Biochemist: The target is Ragulator complex protein LAMTOR5 from a teleost fish, with the sequence: MESTLEQHLDDTMKNPAVVGVLCTDQQGHNLGCRGSLSDEHGGVVSVLAKQAAALTRDPTDNPTVCLESESGNILIRSHGTITVAVHKIAS
The starting design is a 69-residue minibinder: SKNLHILRQIVIIKKEDEPPRIEAEVEAKSLSILHILRVAVKVLKIVRKIYLKNKGKKKPKYFRIKINQ

The predicted pose of the binder on its target:
């Protein structure tokens, strides 16, 4: 079985708590998305990940940002050259 | 839109052996996902200024930002 970015997005969406997923490059370009997250979120997601990384002051450290709101939780973390955002409904 | 006018207050809660927790209050009845993300960018810019003033602080690996409406 061969895995791709699109397959990983589909697998992520199989979790019933997950209602959106988005992957961006370092410039915020959409590499793939599903559900509640789309192209319009790419720029700000990439900026947020960069700001979190700047706070750690360690270029090898990829912190996780968890945004909690009435719309659920949005988890954002960079993995190498891509940034992944996942939108989960509170459980 | 101007996200600055909806951000009322930021409280940073640091407890021993816990990741920093940041609570942001906004003046809005509803927030889109895009607005939530934009508020979070603003919050982290402010947090970065605070971290620069407190040299030698531990490097956090998890940022929990609660956006209260």
Every structure and every binding outcome we discuss is computed from models, not measured. The first trial is Q9L. Binder Q9 sits in the first strand and has no steady contact with the target. What does leucine do there?

Structural biologist: Computed binding goes up, so Q9L is carried forward in the current lead. The pose shifts, and L9 now rests against target V65 and L67. Beside it, binder R8 forms a backbone hydrogen bond with E68, and H5 reaches E70. Binder K59 and K61, at the other end of the chain, lose their contacts. Probably an oily side chain suits V65 and L67 better than a polar glutamine.

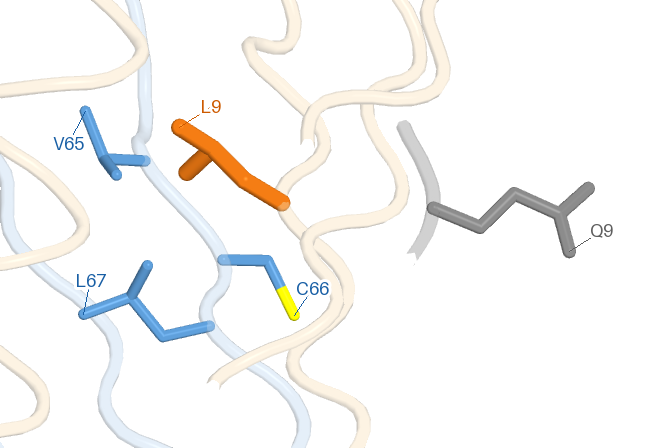
Close-up of Q9L, with the old side chain gray, the new one orange and target residues V65, C66 and L67 blue; the old binder is laid onto the new pose. Throughout, dashed lines are the polar contacts of just the one model drawn; the text follows the consensus of the predictions, so the two can differ.

Biochemist: Next, two substitutions together: N3I in the leading loop, where asparagine touches nothing steadily, and V11I in the first strand, where valine meets target A52 and L55.

Structural biologist: The pair scores below the current lead, which stays. Neither isoleucine finds a steady contact, and the pose shifts again. H5 loses E70 and R8 loses its backbone bond with E68, while K59 returns to T56. The loss probably reflects the strand's displaced contacts, but the trial can't say which substitution is responsible.

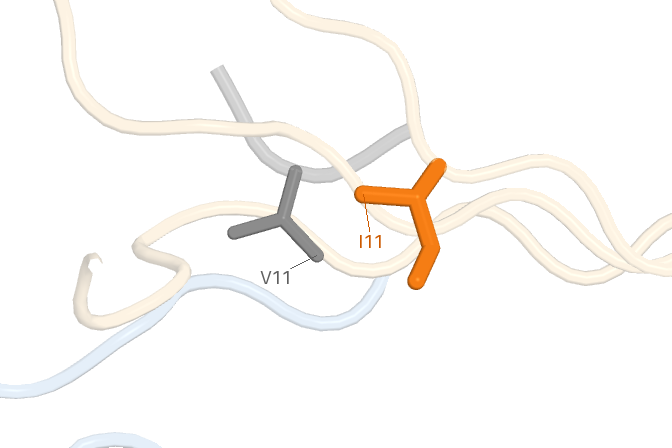
Close-up of V11I, with the old binder laid onto the new pose; no target residue is close enough to be drawn.

Biochemist: What about P60I? Binder P60 is in a loop near the far end of the chain, with no steady target contact.

Structural biologist: That is a predicted loss. I60 touches nothing either, so the contacts give no direct explanation. Elsewhere, L9 loses V65, V11 loses A52, and K15 gives up a hydrogen bond to the target's T60.

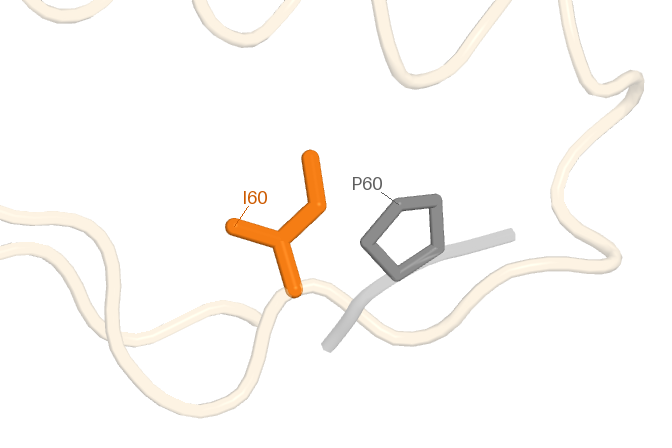
Close-up of P60I; no target residue is close enough to be drawn.

Biochemist: Now L9S with I12A, both in the first strand. L9 packs against V65 and L67, and I12 shares a backbone hydrogen bond with T64.

Structural biologist: Computed binding goes down by a large margin. Neither new residue holds a steady contact, and the pose shifts, with R8 and H5 losing their partners. Small, polar serine is likely a poor match for the oily V65 and L67, though I12A may contribute too.

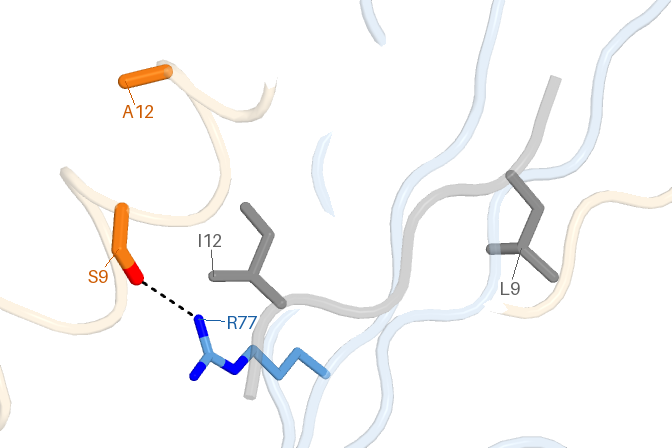
Close-up of L9S and I12A, with the old binder laid onto the new pose and target residue R77 drawn.

Biochemist: L31R comes next. Binder L31 lies in the loop before the helix and only brushes target S71. Could arginine make use of nearby E70?

Structural biologist: It comes out behind in the prediction. No salt bridge with E70 appears; position 31 gains only a hydrogen bond from its own backbone to S71. K14 does form a salt bridge with D61, but L9 loses V65 and V11 loses A52. Those lost oily contacts may outweigh the new polar ones.

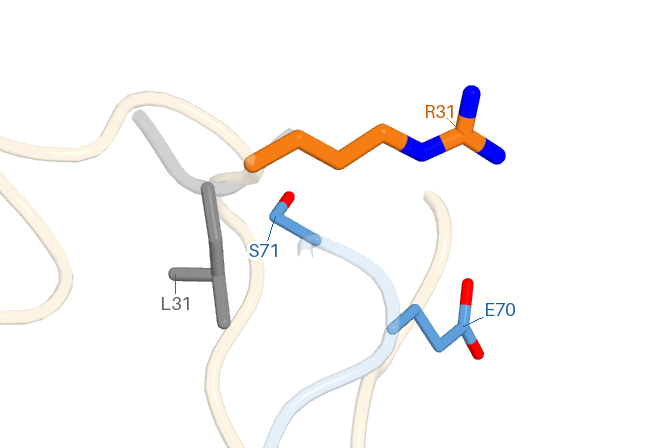
Close-up of L31R, with target residues E70 and S71 drawn.

Biochemist: And I12L, on its own this time? I12 has that backbone hydrogen bond with T64.

Structural biologist: Computed binding is about level with the current lead, so nothing changes hands. L12 keeps the backbone bond and adds side-chain contact with T64. I13 gains P63, while L9 loses V65. Leucine and isoleucine are similarly sized and equally oily, which likely explains the small effect.

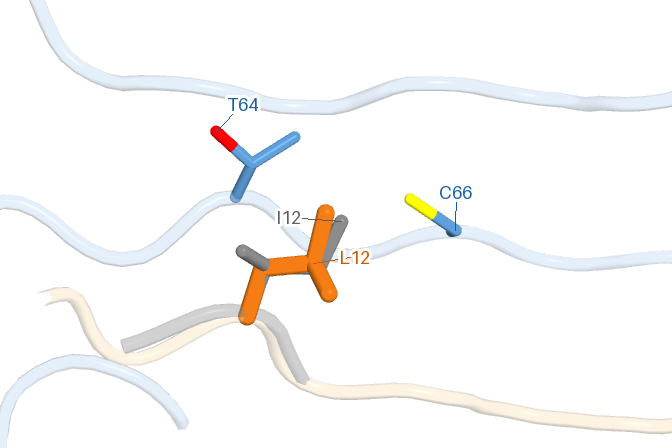
Close-up of I12L, with target residues T64 and C66 drawn.

Biochemist: The reverse exchange, then: L7I, also in the first strand, where L7 packs against target L67.

Structural biologist: Again there is no real difference, and L7 stays. I7 makes only light contact with L67, E68 and S69, and two neighbors lose a contact each: L9 with V65, L44 with A52. The oily character is kept, which may be enough here.

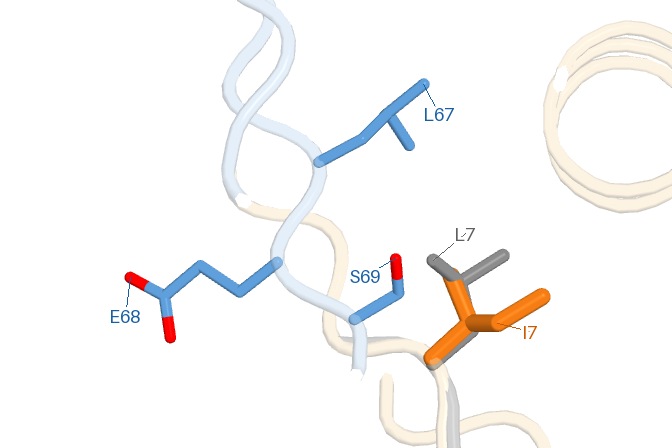
Close-up of L7I, with target residues L67, E68 and S69 drawn.

Biochemist: H5K is next. H5, in the loop leading into the strand, contacts E70 and hydrogen-bonds to it.

Structural biologist: The prediction barely moves, and H5 is retained. K5 still lies against E70 and forms a salt bridge with it. One polar partnership probably replaces another of similar worth.

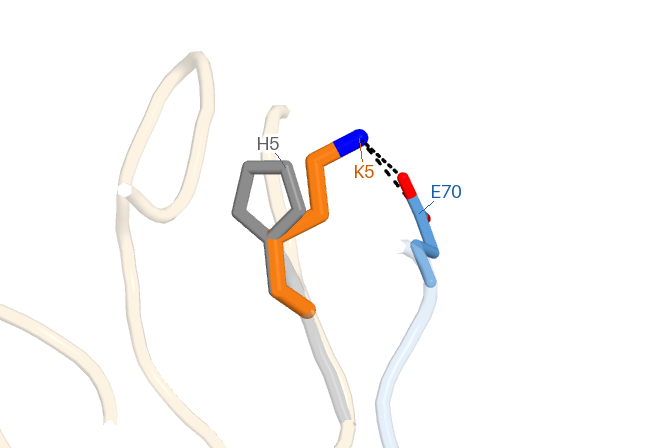
Close-up of H5K, with target residue E70 drawn.

Biochemist: Moving to the helix, I33L. I33 is at its start, against target H41 and H87.

Structural biologist: This one scores level too, and isn't adopted. L33 keeps H87 but trades H41 for S36. With two oily side chains of the same size, a small effect is unsurprising.

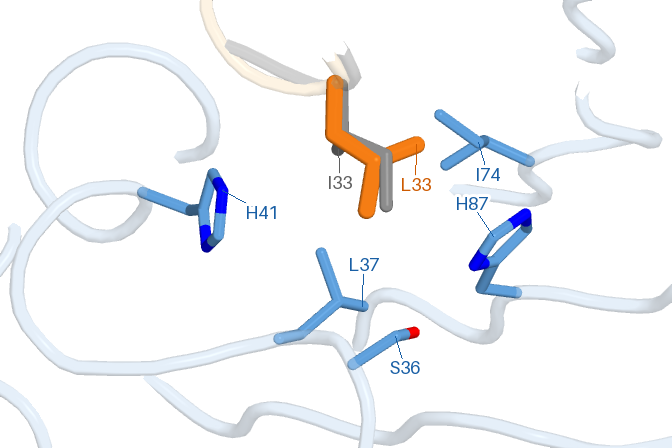
Close-up of I33L, with target residues S36, L37, H41, I74 and H87 drawn.

Biochemist: Another pair: K14P and P20I. K14, in the loop after the first strand, makes a backbone hydrogen bond to D61, but its positive charge lies close to target R77. P20, in the second strand, just grazes L55.

Structural biologist: The pair comes out ahead in the prediction, and both substitutions join Q9L in the current lead. P14 settles against N62, while I20 has no steady contact. R8 gains a salt bridge with E68, I10 reaches E68 and I13 meets P63; in exchange, H5 loses E70 and L9 loses V65, though L9 keeps L67. Removing a like charge near R77 may help, but the two substitutions are never separated.

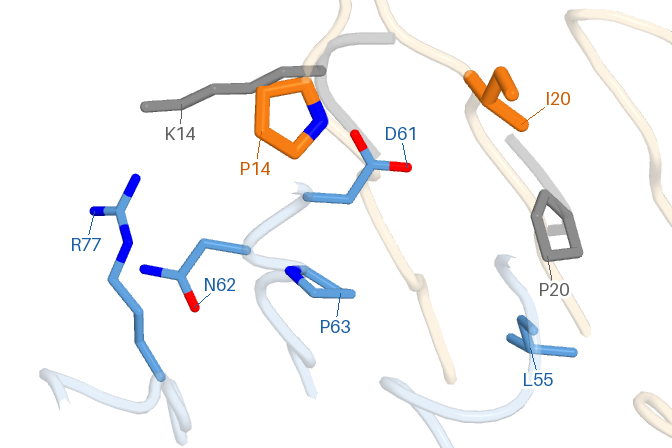
Close-up of K14P and P20I, with target residues L55, D61, N62, P63 and R77 drawn.

Biochemist: On that new lead, V11I returns, now with R48K. V11 and R48, the latter far along the helix, both pack against L55.

Structural biologist: Computed binding is essentially unchanged, and neither is kept. I11 and K48 both still touch L55, K48 adds a hydrogen bond to Q51, and H5 regains one to E70. Each substitution preserves its residue's basic character, oily or positive.

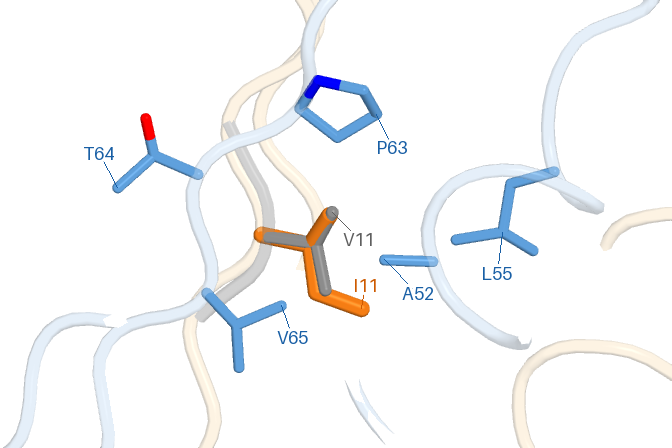
Close-up of V11I from the pair with R48K, with target residues A52, L55, P63, T64 and V65 drawn.

Biochemist: And V11I alone, with V11 against L55?

Structural biologist: Also level, so V11 remains. I11 makes the same contact with L55. The extra carbon seems to buy nothing, but it does no evident harm in this lead.

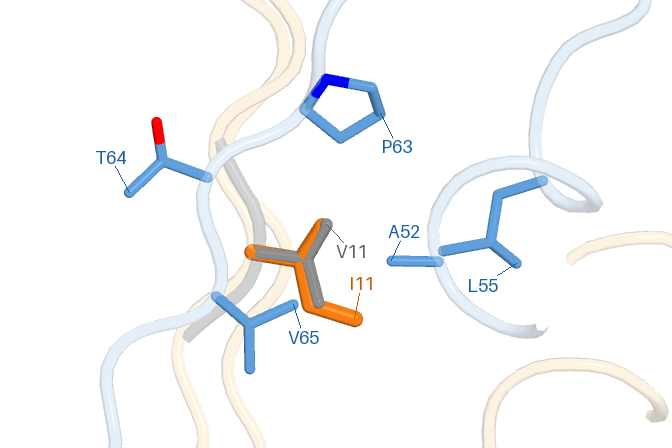
Close-up of V11I alone, with target residues A52, L55, P63, T64 and V65 drawn.

Biochemist: Back to position 9 with L9W. L9 now packs against L67. Would a large aromatic cover more of that surface?

Structural biologist: The prediction shows a large loss. W9 has no steady contact, the pose shifts, R8 loses its salt bridge with E68, and I10 loses both C66 and E68. Tryptophan is oily but much bulkier than leucine, so it probably doesn't fit here.

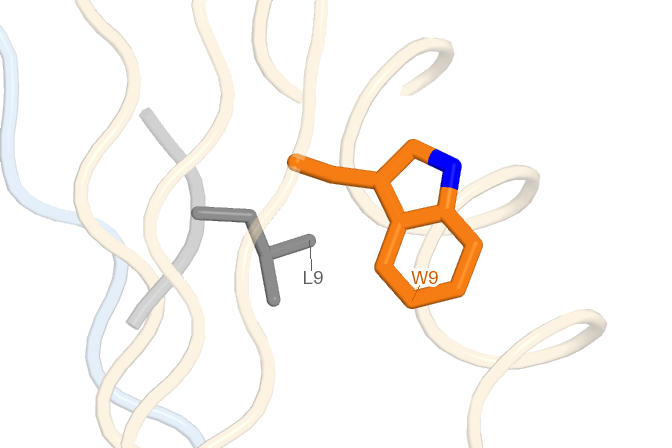
Close-up of L9W, with the old binder laid onto the new pose; no target residue is close enough to be drawn.

Biochemist: V41L is a gentler enlargement. V41, mid-helix, touches V44, V47 and L48.

Structural biologist: It scores about the same as the current lead, which keeps V41. L41 holds all three contacts, and L37 additionally reaches I74. The extra bulk appears to be accommodated without paying off.

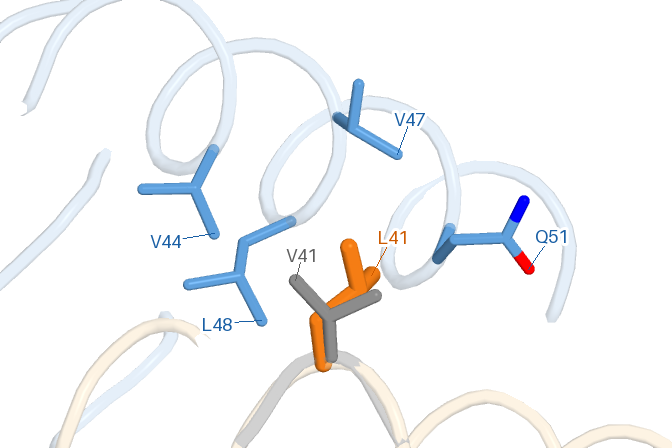
Close-up of V41L, with target residues V44, V47, L48 and Q51 drawn.

Biochemist: Then R8A with L31I. R8 has both a backbone hydrogen bond and a salt bridge with E68; L31 lies against E70, with a backbone hydrogen bond to S71.

Structural biologist: Computed binding falls far below the lead. Both positions lose their steady contacts, the pose shifts, L7 and L9 come away from L67, and I10 loses its backbone bond with C66. Alanine can't replace arginine's charge opposite E68, a plausible contributor, but L31I isn't ruled out.

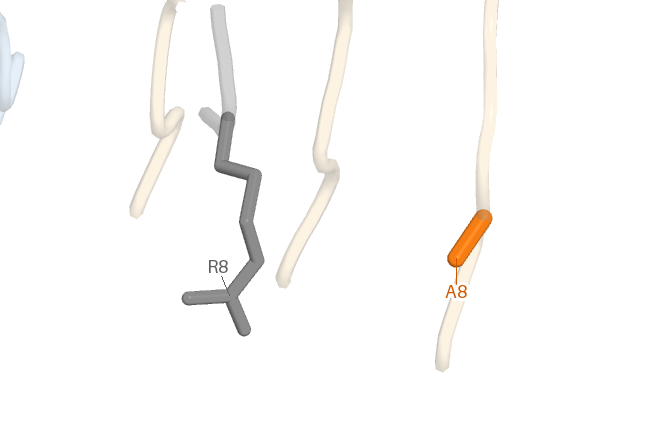
Close-up of R8A, with the old binder laid onto the new pose; no target residue is close enough to be drawn.

Biochemist: R38K, in the helix? R38 only skims V44.

Structural biologist: No meaningful change, and R38 stays. K38 skims V44 in the same way. The charge is the same and the contact slight, so little seems to be at stake.

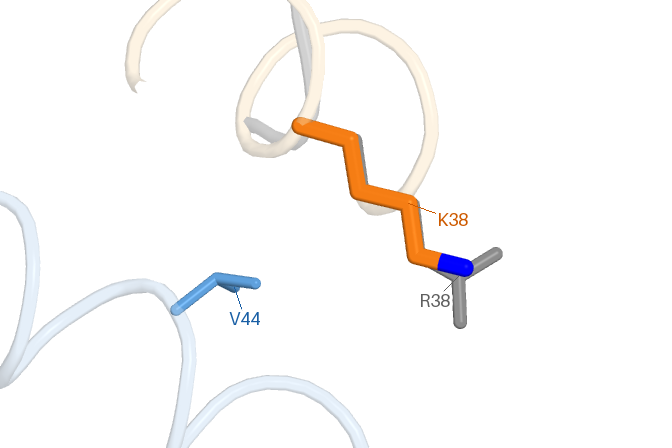
Close-up of R38K, with target residue V44 drawn.

Biochemist: L7Q and L34P together are less conservative. L7 packs against L67, and L34, near the helix start, against H41.

Structural biologist: Even so, the prediction is about even, and neither is adopted. Q7 just grazes E68, and P34 lightly meets E40 and H41. L37 loses V45 and L44 loses A52, while R48 gains Q51. Proline is often tolerated near a helix start, which may be why no loss appears.

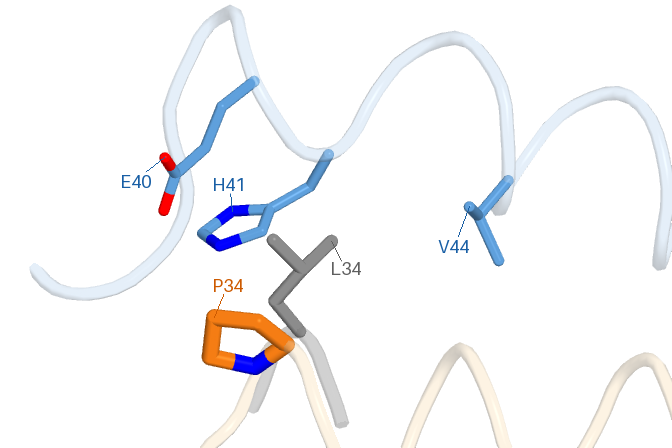
Close-up of L34P, with target residues E40, H41 and V44 drawn.

Biochemist: Next, I12H with L37N. I12 has its backbone bond with T64; L37, in the helix, packs against H41, V44 and V45.

Structural biologist: The pair is neither ahead nor behind to any real degree, so the lead stands. H12 keeps the backbone bond, but N37 retains only V44. R8 loses its salt bridge with E68, while K15 gains one with D58 and H5 bonds to E70. These gains may offset the losses.

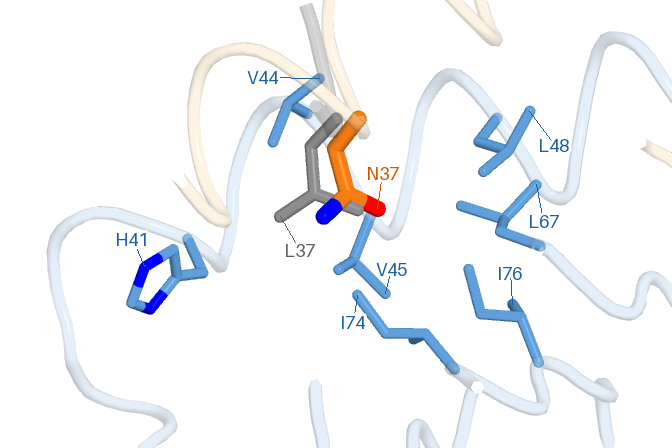
Close-up of L37N, with target residues H41, V44, V45, L48, L67, I74 and I76 drawn.

Biochemist: And L7N with K45L? L7 is against L67, and K45, in the helix, against Q51.

Structural biologist: Computed binding holds steady, and the lead is unchanged. N7 forms a backbone hydrogen bond with E68, and L45 still touches Q51. H5 regains E70, but L31 loses E70 and S71. Gains and losses again seem to balance.

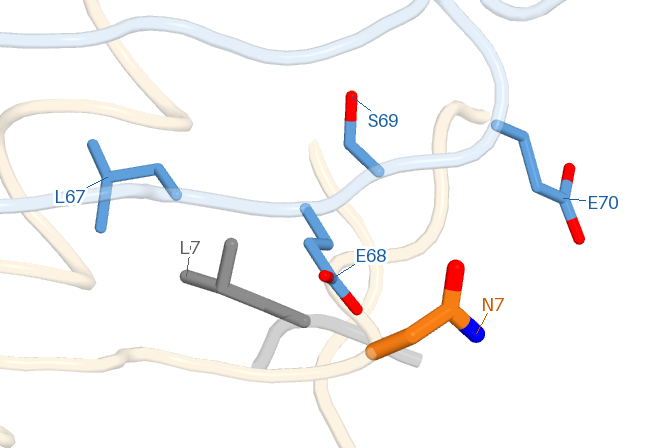
Close-up of L7N, with target residues L67, E68, S69 and E70 drawn.

Biochemist: So which design finishes on top?

Structural biologist: The one carrying Q9L, K14P and P20I, with a large predicted gain over the start: SKNLHILRLIVIIPKEDEPIRIEAEVEAKSLSILHILRVAVKVLKIVRKIYLKNKGKKKPKYFRIKINQ

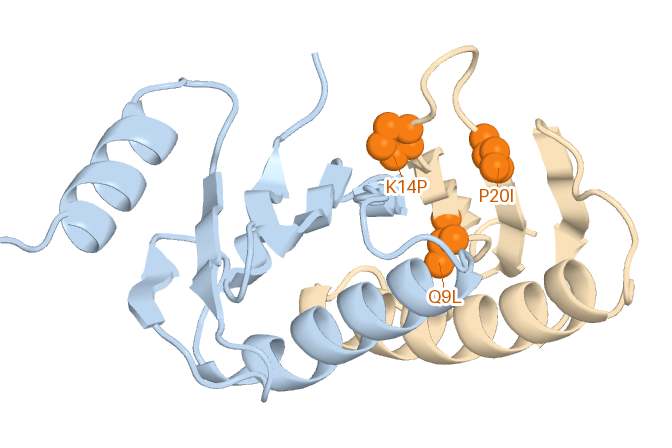
The whole final complex, target pale blue and binder pale orange, with the side chains that differ from the start as orange spheres.

Biochemist: What does this target want from a binder?

Structural biologist: The predictions favor a binder strand beside the target's T64 to E68 stretch, with backbone bonds from R8, I10 and I12. Position 9 is the most telling: leucine suits L67, tryptophan alone costs a great deal, and serine does badly alongside I12A. Position 12 tolerates leucine, and histidine when paired with L37N, perhaps because the backbone bond survives.

Charge should complement the target. R8 faces E68 and K15 faces D61, so positive side chains make sense there, though R8 is tested only alongside L31I. Near R77, avoiding another positive charge is reasonable but unproven, since K14P arrives with P20I.

The helix offers an oily face, I33, L34, L37, A40, V41 and L44, to a target surface running from H41 to A52. It is forgiving: I33L and V41L change little, and so do L34P and L37N within their pairs. Position 7 is similarly tolerant.

Finally, the predictions advise against arginine at 31 and isoleucine at 60, the latter for reasons the contacts don't reveal.